# Reading the interface of a BolA minibinder

The starting design is a 66-residue minibinder that lays its fourth strand alongside a strand of its target, the DNA-binding transcriptional regulator BolA from Arsenophonus.

Target: MVTKPMQTICKQIEEKLKYAFSPVYLLVLDESDQHNVPPGTESHFKVILVTEKFAAQRMVARHQVVYQLLADELSNCVHALALHTYTPTEWQQRQQIVFPSPACRGGE

Starting design: DLLDFLKKQAKKILKLIKSIGEDGFYEFEVDYINKNGEIERWIVLIDVKREHALALRGNYGYIIKL

The two are predicted to dock like this:
Amino acid sequence: MVTKPMQTICKQIEEKLKYAFSPVYLLVLDESDQHNVPPGTESHFKVILVTEKFAAQRMVARHQVVYQLLADELSNCVHALALHTYTPTEWQQRQQIVFPSPACRGGE
Amino acid sequence: DLLDFLKKQAKKILKLIKSIGEDGFYEFEVDYINKNGEIERWIVLIDVKREHALALRGNYGYIIKL
């Protein structure tokens, strides 16, 4: 017997993106409280999606694939979704990781 | 607000496309003047049938229900 879990729209989006893209990093945030909607309304999201599957895809293609995957959520409950797409290389460069090692010390 | 601007522009374009009896997936560019006075060029794609817009600039964008 399969028990069906209760899922928010945020969780549904997260699961779809995990299965489709096998991301090295994924963030799905419900930002609906910034838009004066009733509590519990999941209408506005922010997504950061980092996957090697974007490596040969133009930026437009990345957005189109995500759009196609999430069409049901976008037709029913989601009003807007902010989307940030990266390969792992692009993501690493954007984070600008600074190590506190000797290479970061001046006058050495 | 960038999202409000993009949604408004996409709605205007959708209305125009529907007035000539077309449907499909259409691509346009719009210019947004940001808070620093700089012009940002956004690509907007409209799914006429579903009335959704995809707006993007570089790694960042929106998918919007119109």
């Amino acid at each position: 017997m399969v028990t069906k879990p209760m899922q928010t729209i945020c969780k549904q989006i997260e699961e779809k993106l995990k299965y489709a893209f096998s991301p090295v990093y994924l963030l799905v945030l419900d930002e609906s409280d910034q838009h004066n909607v009733p509590p519990g309304t999941e209408s506005h999201f922010k997504v950061i999606l980092v996957t090697e599957k974007f490596a040969a895809q133009r930026m437009v293609a990345r957005h189109q694939v995500v759009y196609q995957l999430l069409a049901d959520e976008l037709s029913n409950c989601v009003h807007a979704l902010a989307l940030h797409t990266y390969t792992p290389t692009e993501w690493q460069q954007r984070q600008q990781i600074v190590f506190p090692s000797p290479a970061c010390r001046g006058g050495e | 607000d960038l999202l409000d601007f993009l949604k408004k522009q996409a709605k205007k374009i959708l209305k125009l496309i529907k007035s000539i009896g077309e449907d499909g997936f259409y691509e346009f560019e719009v210019d947004y003047i940001n808070k620093n006075g700089e012009i940002e060029r956004w690509i907007v794609l409209i799914d006429v049938k579903r009335e959704h817009a995809l707006a993007l600039r570089g790694n960042y964008g929106y998918i919007i229900k119109l």

Binder residues 59 to 65 form backbone hydrogen bonds with target H79, L81, L83 and T85, while neighbouring strands cover the target helix bearing H63 and Y67. However believable, all structures and binding effects here are computed predictions, not measurements.

Each variant is compared with the baseline, the best design so far, and replaces it only by ranking better. Residues belong to the binder unless marked as the target's.

## 1. What does I63M do in strand 4?

Computed binding goes up, and I63M joins the baseline. Methionine keeps isoleucine's contacts with target V66 and Y67 but trades target L74 for L81, so its flexible chain may fit this hydrophobic patch better. Elsewhere, H52 gains a hydrogen bond to target S75, and L45 leaves target V60.

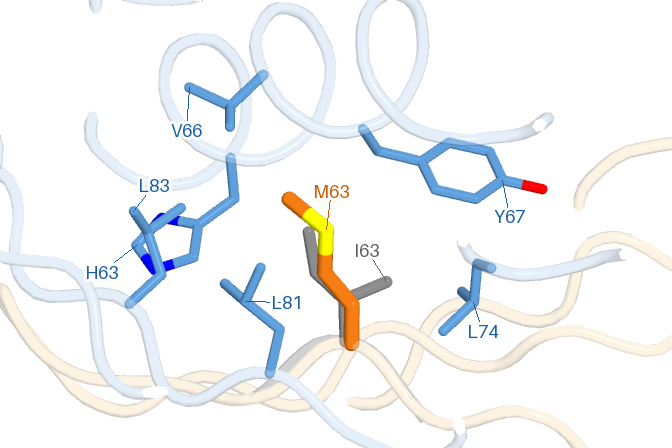
I63M near target V66, Y67 and L81, with the old side chain gray, the new one orange and target residues blue. Here and below, any dashes link polar atoms that lie close in one sampled model; only those that persist from model to model count as bonds in the text.

## 2. How does Y60D, also in strand 4, fare?

It ranks about the same and is not kept. Both side chains rest against target H84, and aspartate adds a hydrogen bond to it, perhaps offsetting the loss of the ring.

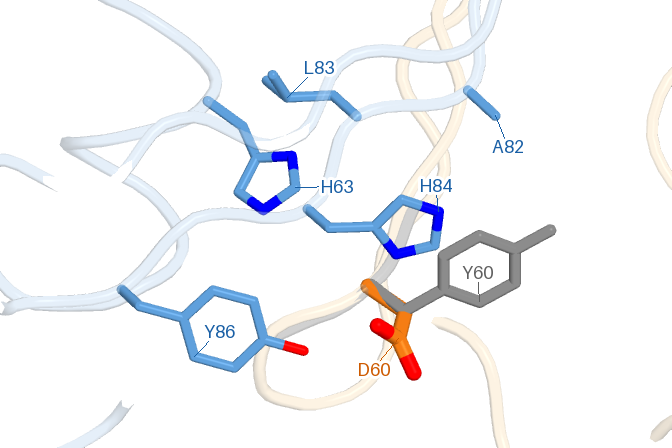
Y60D beside target H84 and Y86.

## 3. What follows from L3Y/D47I/R50N/H52T?

The variant ranks far worse and cannot be placed reliably on the target. In the baseline, D47 and H52 hydrogen-bond to target Y67, R50 forms a salt bridge with target D72, and L3 touches target A80. Dismantling the polar cluster is a plausible cause, though no swap is isolated.

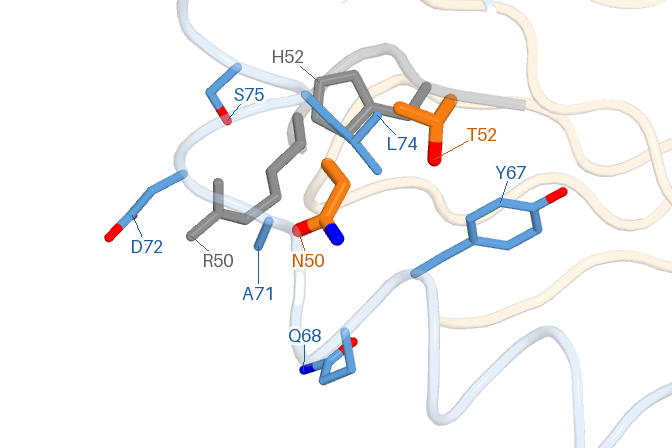
H52T and R50N with target Y67, D72 and S75.

## 4. Where does E29T/L45I/Y60D/G61S rank?

It ranks better, and all four swaps enter the baseline. S61 retains glycine's backbone pairing with target L83 while adding packing and a hydrogen bond to target H63, which the G58 backbone now bonds too. D60 bonds to target H84, I45 still meets target Q64, and position 29 has no lasting contact.

Some contacts go, including R50's salt bridge. Since Y60D alone is neutral, serine's small hydroxyl group is an appealing explanation, but the credit belongs to the set.

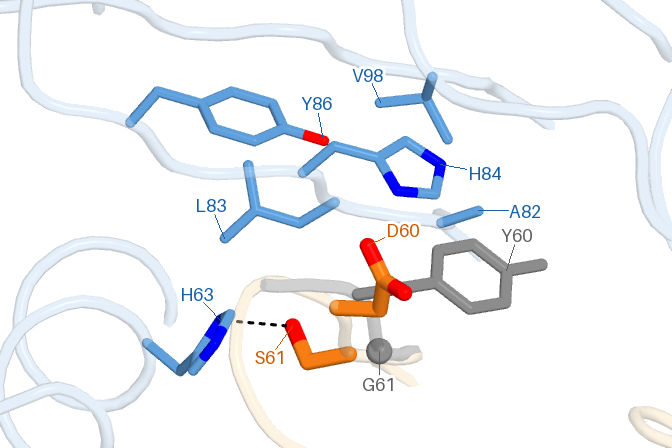
G61S and Y60D near target H63, L83 and H84.

## 5. Does Y62L in strand 4 change the prediction?

Computed binding holds level, so Y62 stays. Leucine covers target A82 as tyrosine does, suggesting that this small nonpolar contact needs no aromatic ring.

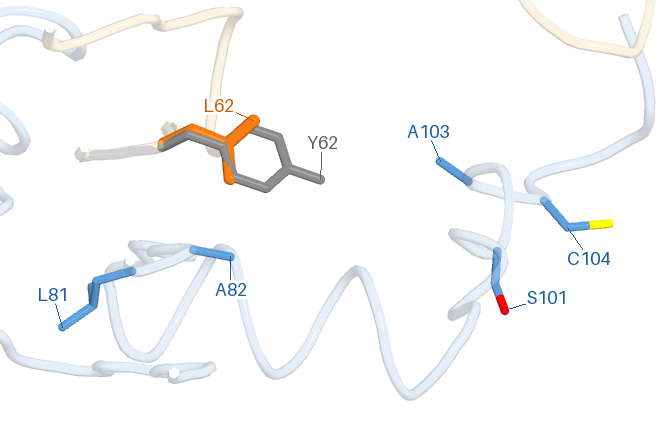
Y62L beside target L81 and A82.

## 6. What happens when D60E lengthens the side chain?

The model finds this variant far less likely to bind. Glutamate touches target H84 without aspartate's hydrogen bond, while D47 loses target Y67 and R50 loses target A71. S61 and the M63 backbone bond to target Y67 instead. Tyrosine also lacks the bond at position 60 without penalty, so the wider rearrangement may matter more.

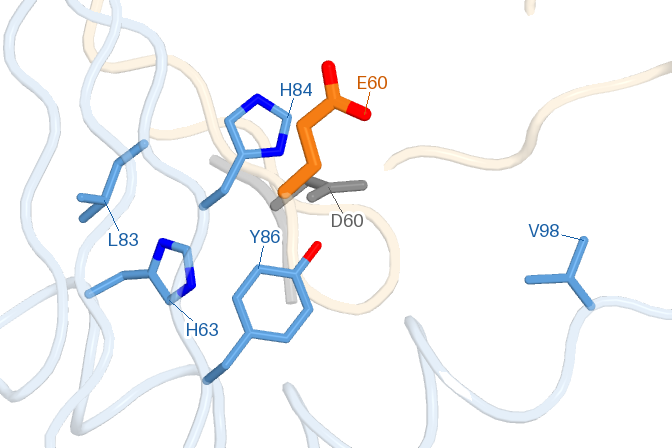
D60E with target H84 and Y86.

## 7. How does K35N/L54N/L56F/G58P compare?

It is a far poorer predicted binder, with no dependable docked structure. Baseline L54 and L56 cover target V60, H63 and Q64, whereas K35 has no stable partner. Asparagine may spoil that nonpolar cover, phenylalanine may crowd it, and proline may distort the loop that bonds to target H63.

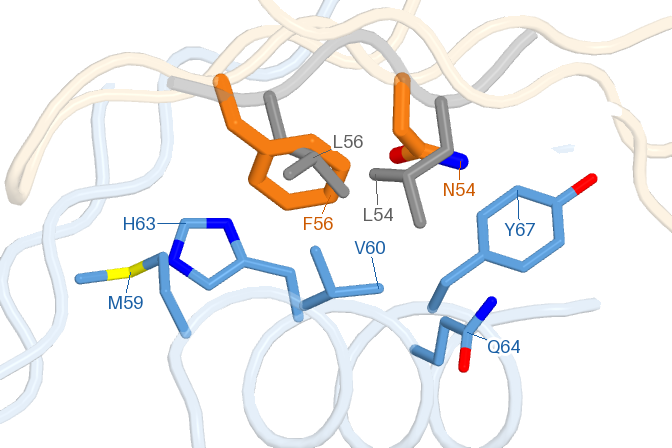
L56F and L54N near target V60, H63 and Q64.

## 8. What does the loop swap R50N do alone?

Computed binding goes down sharply. Asparagine loses arginine's contact with target A71, and both D47 and H52 lose their hydrogen bonds to target Y67, which now meets S61. Arginine's reach may help seat this end of the interface.

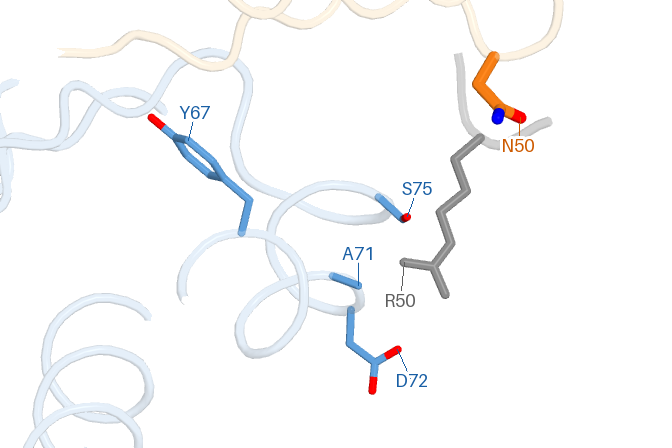
R50N near target Y67, A71 and D72.

## 9. What comes of D47N/S61A/Y62E/I64R?

This combination ranks far worse. N47 lets go of target Y67, E62 leaves target A82, and A61 only grazes target H63 and L83, without serine's hydrogen bonds. R64 loses isoleucine's faint contacts as well. Strand 4 appears to loosen, though no single swap can be blamed.

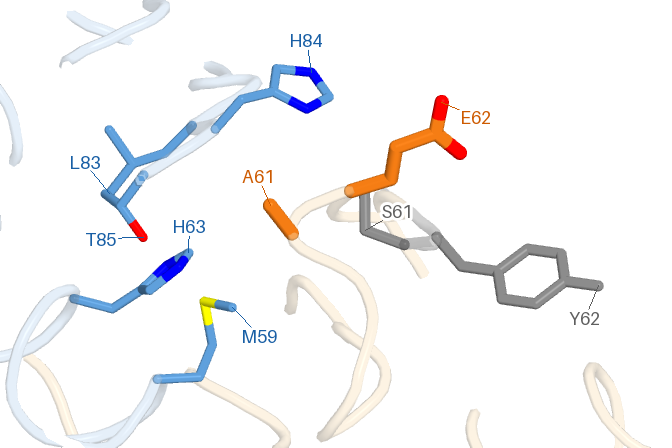
S61A and Y62E near target H63 and L83, with the old binder laid onto the new pose.

## 10. How does D47H in strand 2 fare?

The ranking is essentially unchanged, and D47 remains. Histidine lies against target Y67 without aspartate's hydrogen bond, while R50 regains its links to target D72 and S75. The bond from position 47 thus seems replaceable.

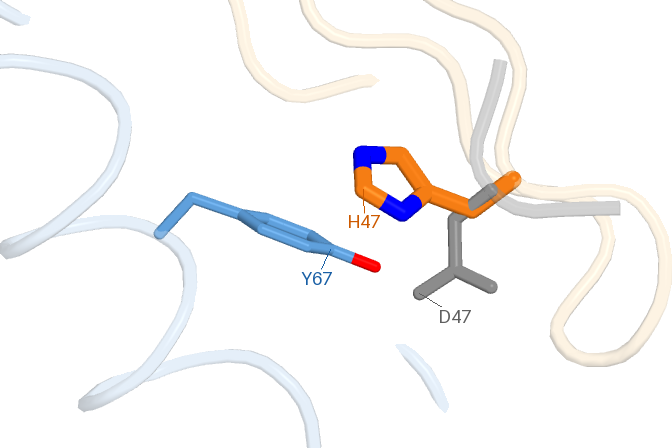
D47H beside target Y67.

## 11. What is the effect of R50H/D60E/S61V/K65R?

Computed binding falls steeply. V61 and E60 lose the side-chain hydrogen bonds to target H63 and H84, H50 gives up target A71, and L54 slips off the target helix. R65 adds a bond to target H79, without rescuing the variant. D60E is damaging alone and could explain much of this.

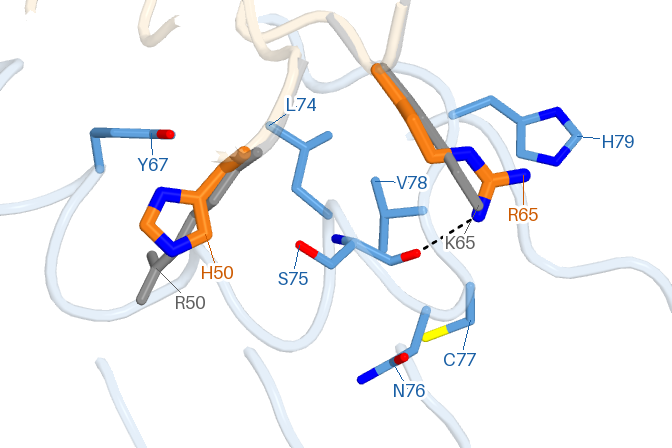
K65R and R50H with target Y67, S75 and H79.

## 12. Where does R50H/D60N/M63Y/I64F land?

It ranks far below the baseline. N60 preserves the bond to target H84, and position 64 stays peripheral. Y63, however, trades packing against target V66 and L81 for target L74, H50 loses target A71, and D47 leaves target Y67. The rigid ring at 63 and the missing arginine are both suspects.

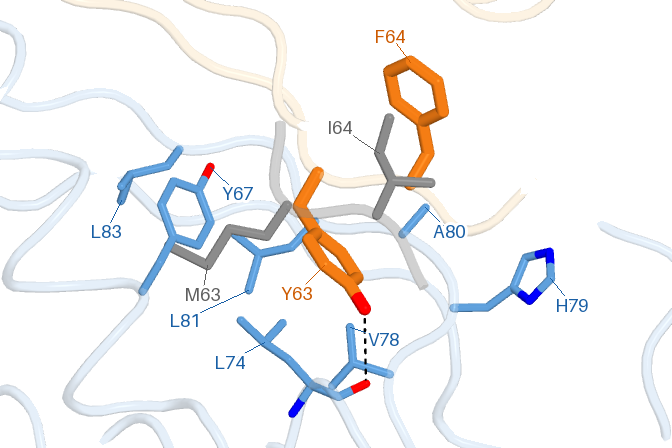
M63Y and I64F near target Y67, L74, H79 and L81.

## 13. How does the model judge L2W/D47V/R50A/N59H?

It is far less likely to bind, by the model, and its placement is uncertain. L2 has no regular contact to lose, but the other swaps replace side chains that engage target Y67, A71 and E90. Given R50N's result, removing arginine probably contributes.

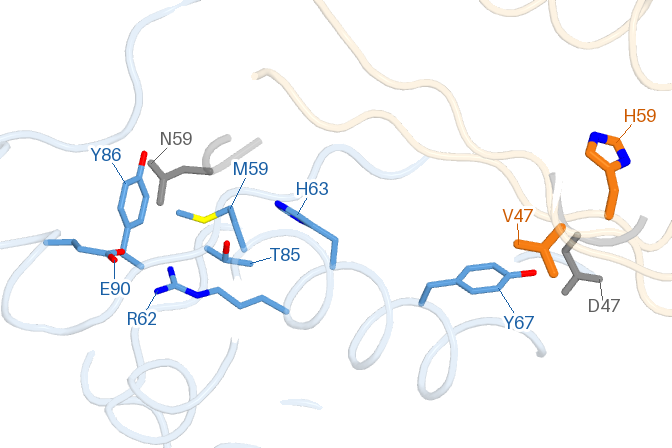
N59H and D47V near target Y67, T85 and E90, with the variant laid onto the earlier design's pose.

## 14. What does N59M do in the loop before strand 4?

It makes a poorer predicted binder. Methionine keeps the backbone pairing with target T85 and the packing against target M59 and Y86. Its side chain cannot reproduce asparagine's hydrogen bonds to target E90 and the target T85 backbone, which likely explains the drop.

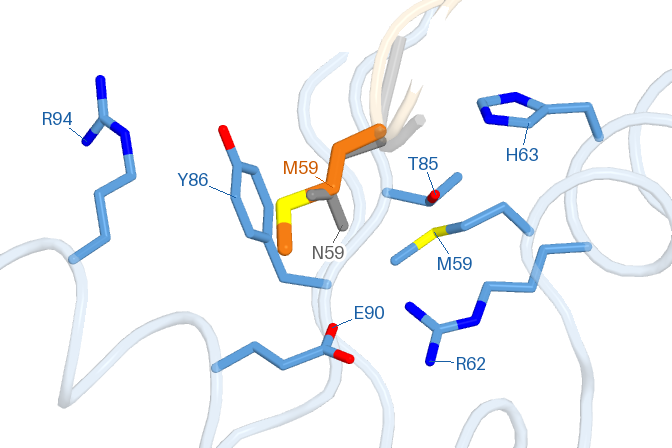
N59M beside target T85, Y86 and E90.

## 15. What results from L2P/L56W/D60N/K65E?

The variant ranks far worse, and no trustworthy complex emerges. Tryptophan may be too large for leucine's place against target V60 and H63, and glutamate reverses the charge where lysine bonds to the backbone of target S75. Neither explanation can be separated from the other swaps.

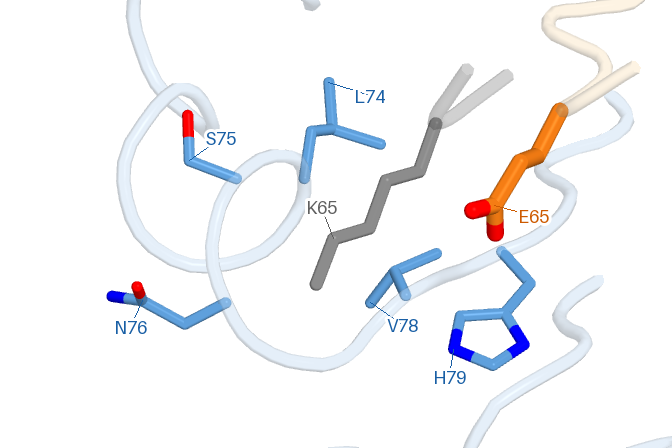
K65E near target L74, S75 and H79.

## 16. Does K8R/I17L/V30T/L56I shift the ranking?

It comes out about even, leaving the baseline in place. Positions 8, 17 and 30 make no persistent target contact before or after. I56 covers target V60 and H63 as leucine does, consistent with their similar size and chemistry.

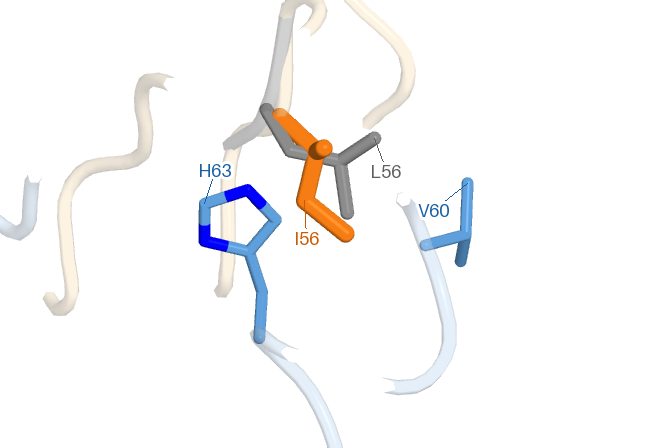
L56I against target V60 and H63.

## 17. How does the loop swap R50Q compare?

Computed binding goes down. Glutamine loses the contact with target A71, and target Y67 again exchanges its hydrogen bonds with D47 and H52 for bonding with S61. The penalty is smaller than with asparagine, a difference the contacts do not explain.

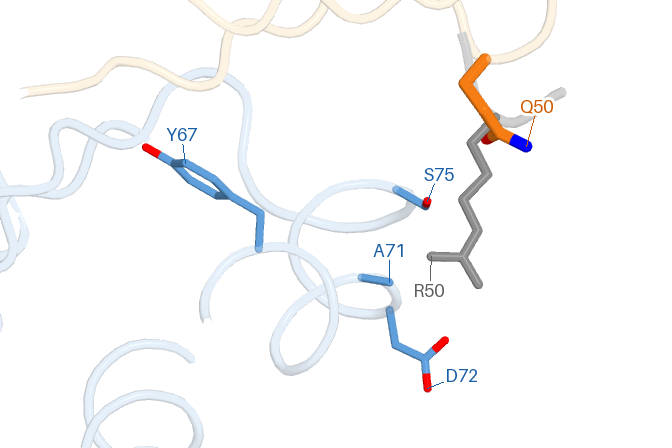
R50Q near target Y67, A71 and D72.

## 18. What does K65Y do at the end of strand 4?

It is a far poorer predicted binder. Tyrosine keeps the contacts with target L74 and H79 but loses the hydrogen bond to the target S75 backbone, for which lysine's flexible amine seems better suited. D47 and R50 also disengage from target Y67 and A71.

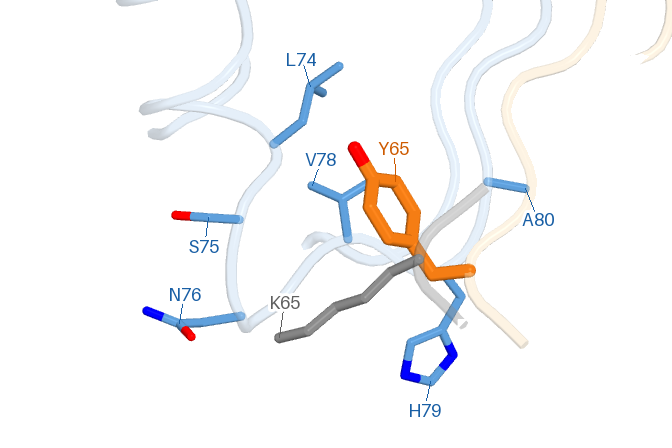
K65Y beside target L74, S75 and H79.

## What BolA wants from a binder

The best design carries E29T/L45I/Y60D/G61S/I63M, from variants 1 and 4. It ranks far better than the start, and its interface is predicted with confidence.

Final design: DLLDFLKKQAKKILKLIKSIGEDGFYEFTVDYINKNGEIERWIVIIDVKREHALALRGNDSYMIKL

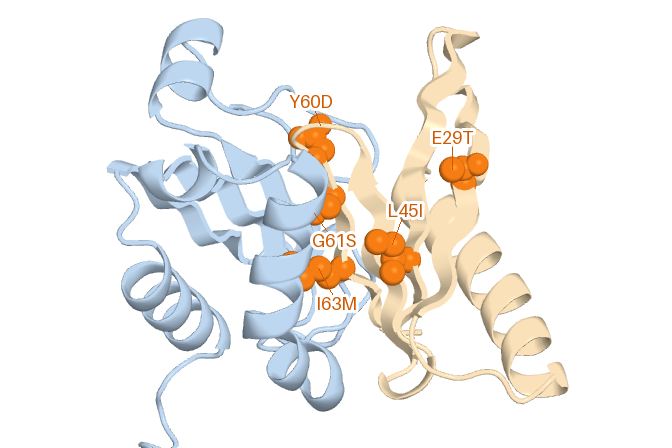
The final complex, with the target pale blue, the binder pale orange and side chains that differ from the start as orange spheres.

The predictions favor a strand paired along target H79 to T85. Its preferred side chains are asparagine at 59 for target T85 and E90, methionine at 63 for the hydrophobic patch at target V66, Y67 and L81, and lysine at 65 for the target S75 backbone. Short, polar D60 and S61 suit target H84 and H63, although their benefit appears only within a group of swaps.

Over the target helix, the predictions favor medium-sized aliphatic residues at 54 and 56, arginine at 50, and H52 with aspartate or histidine at 47 against target Y67. Position 62 accepts tyrosine or leucine.

The clearest swaps to avoid are R50N, D60E and K65Y, followed by R50Q and N59M. Aromatic residues at 56 or 63 also look unfavorable, though that evidence comes only from combined swaps.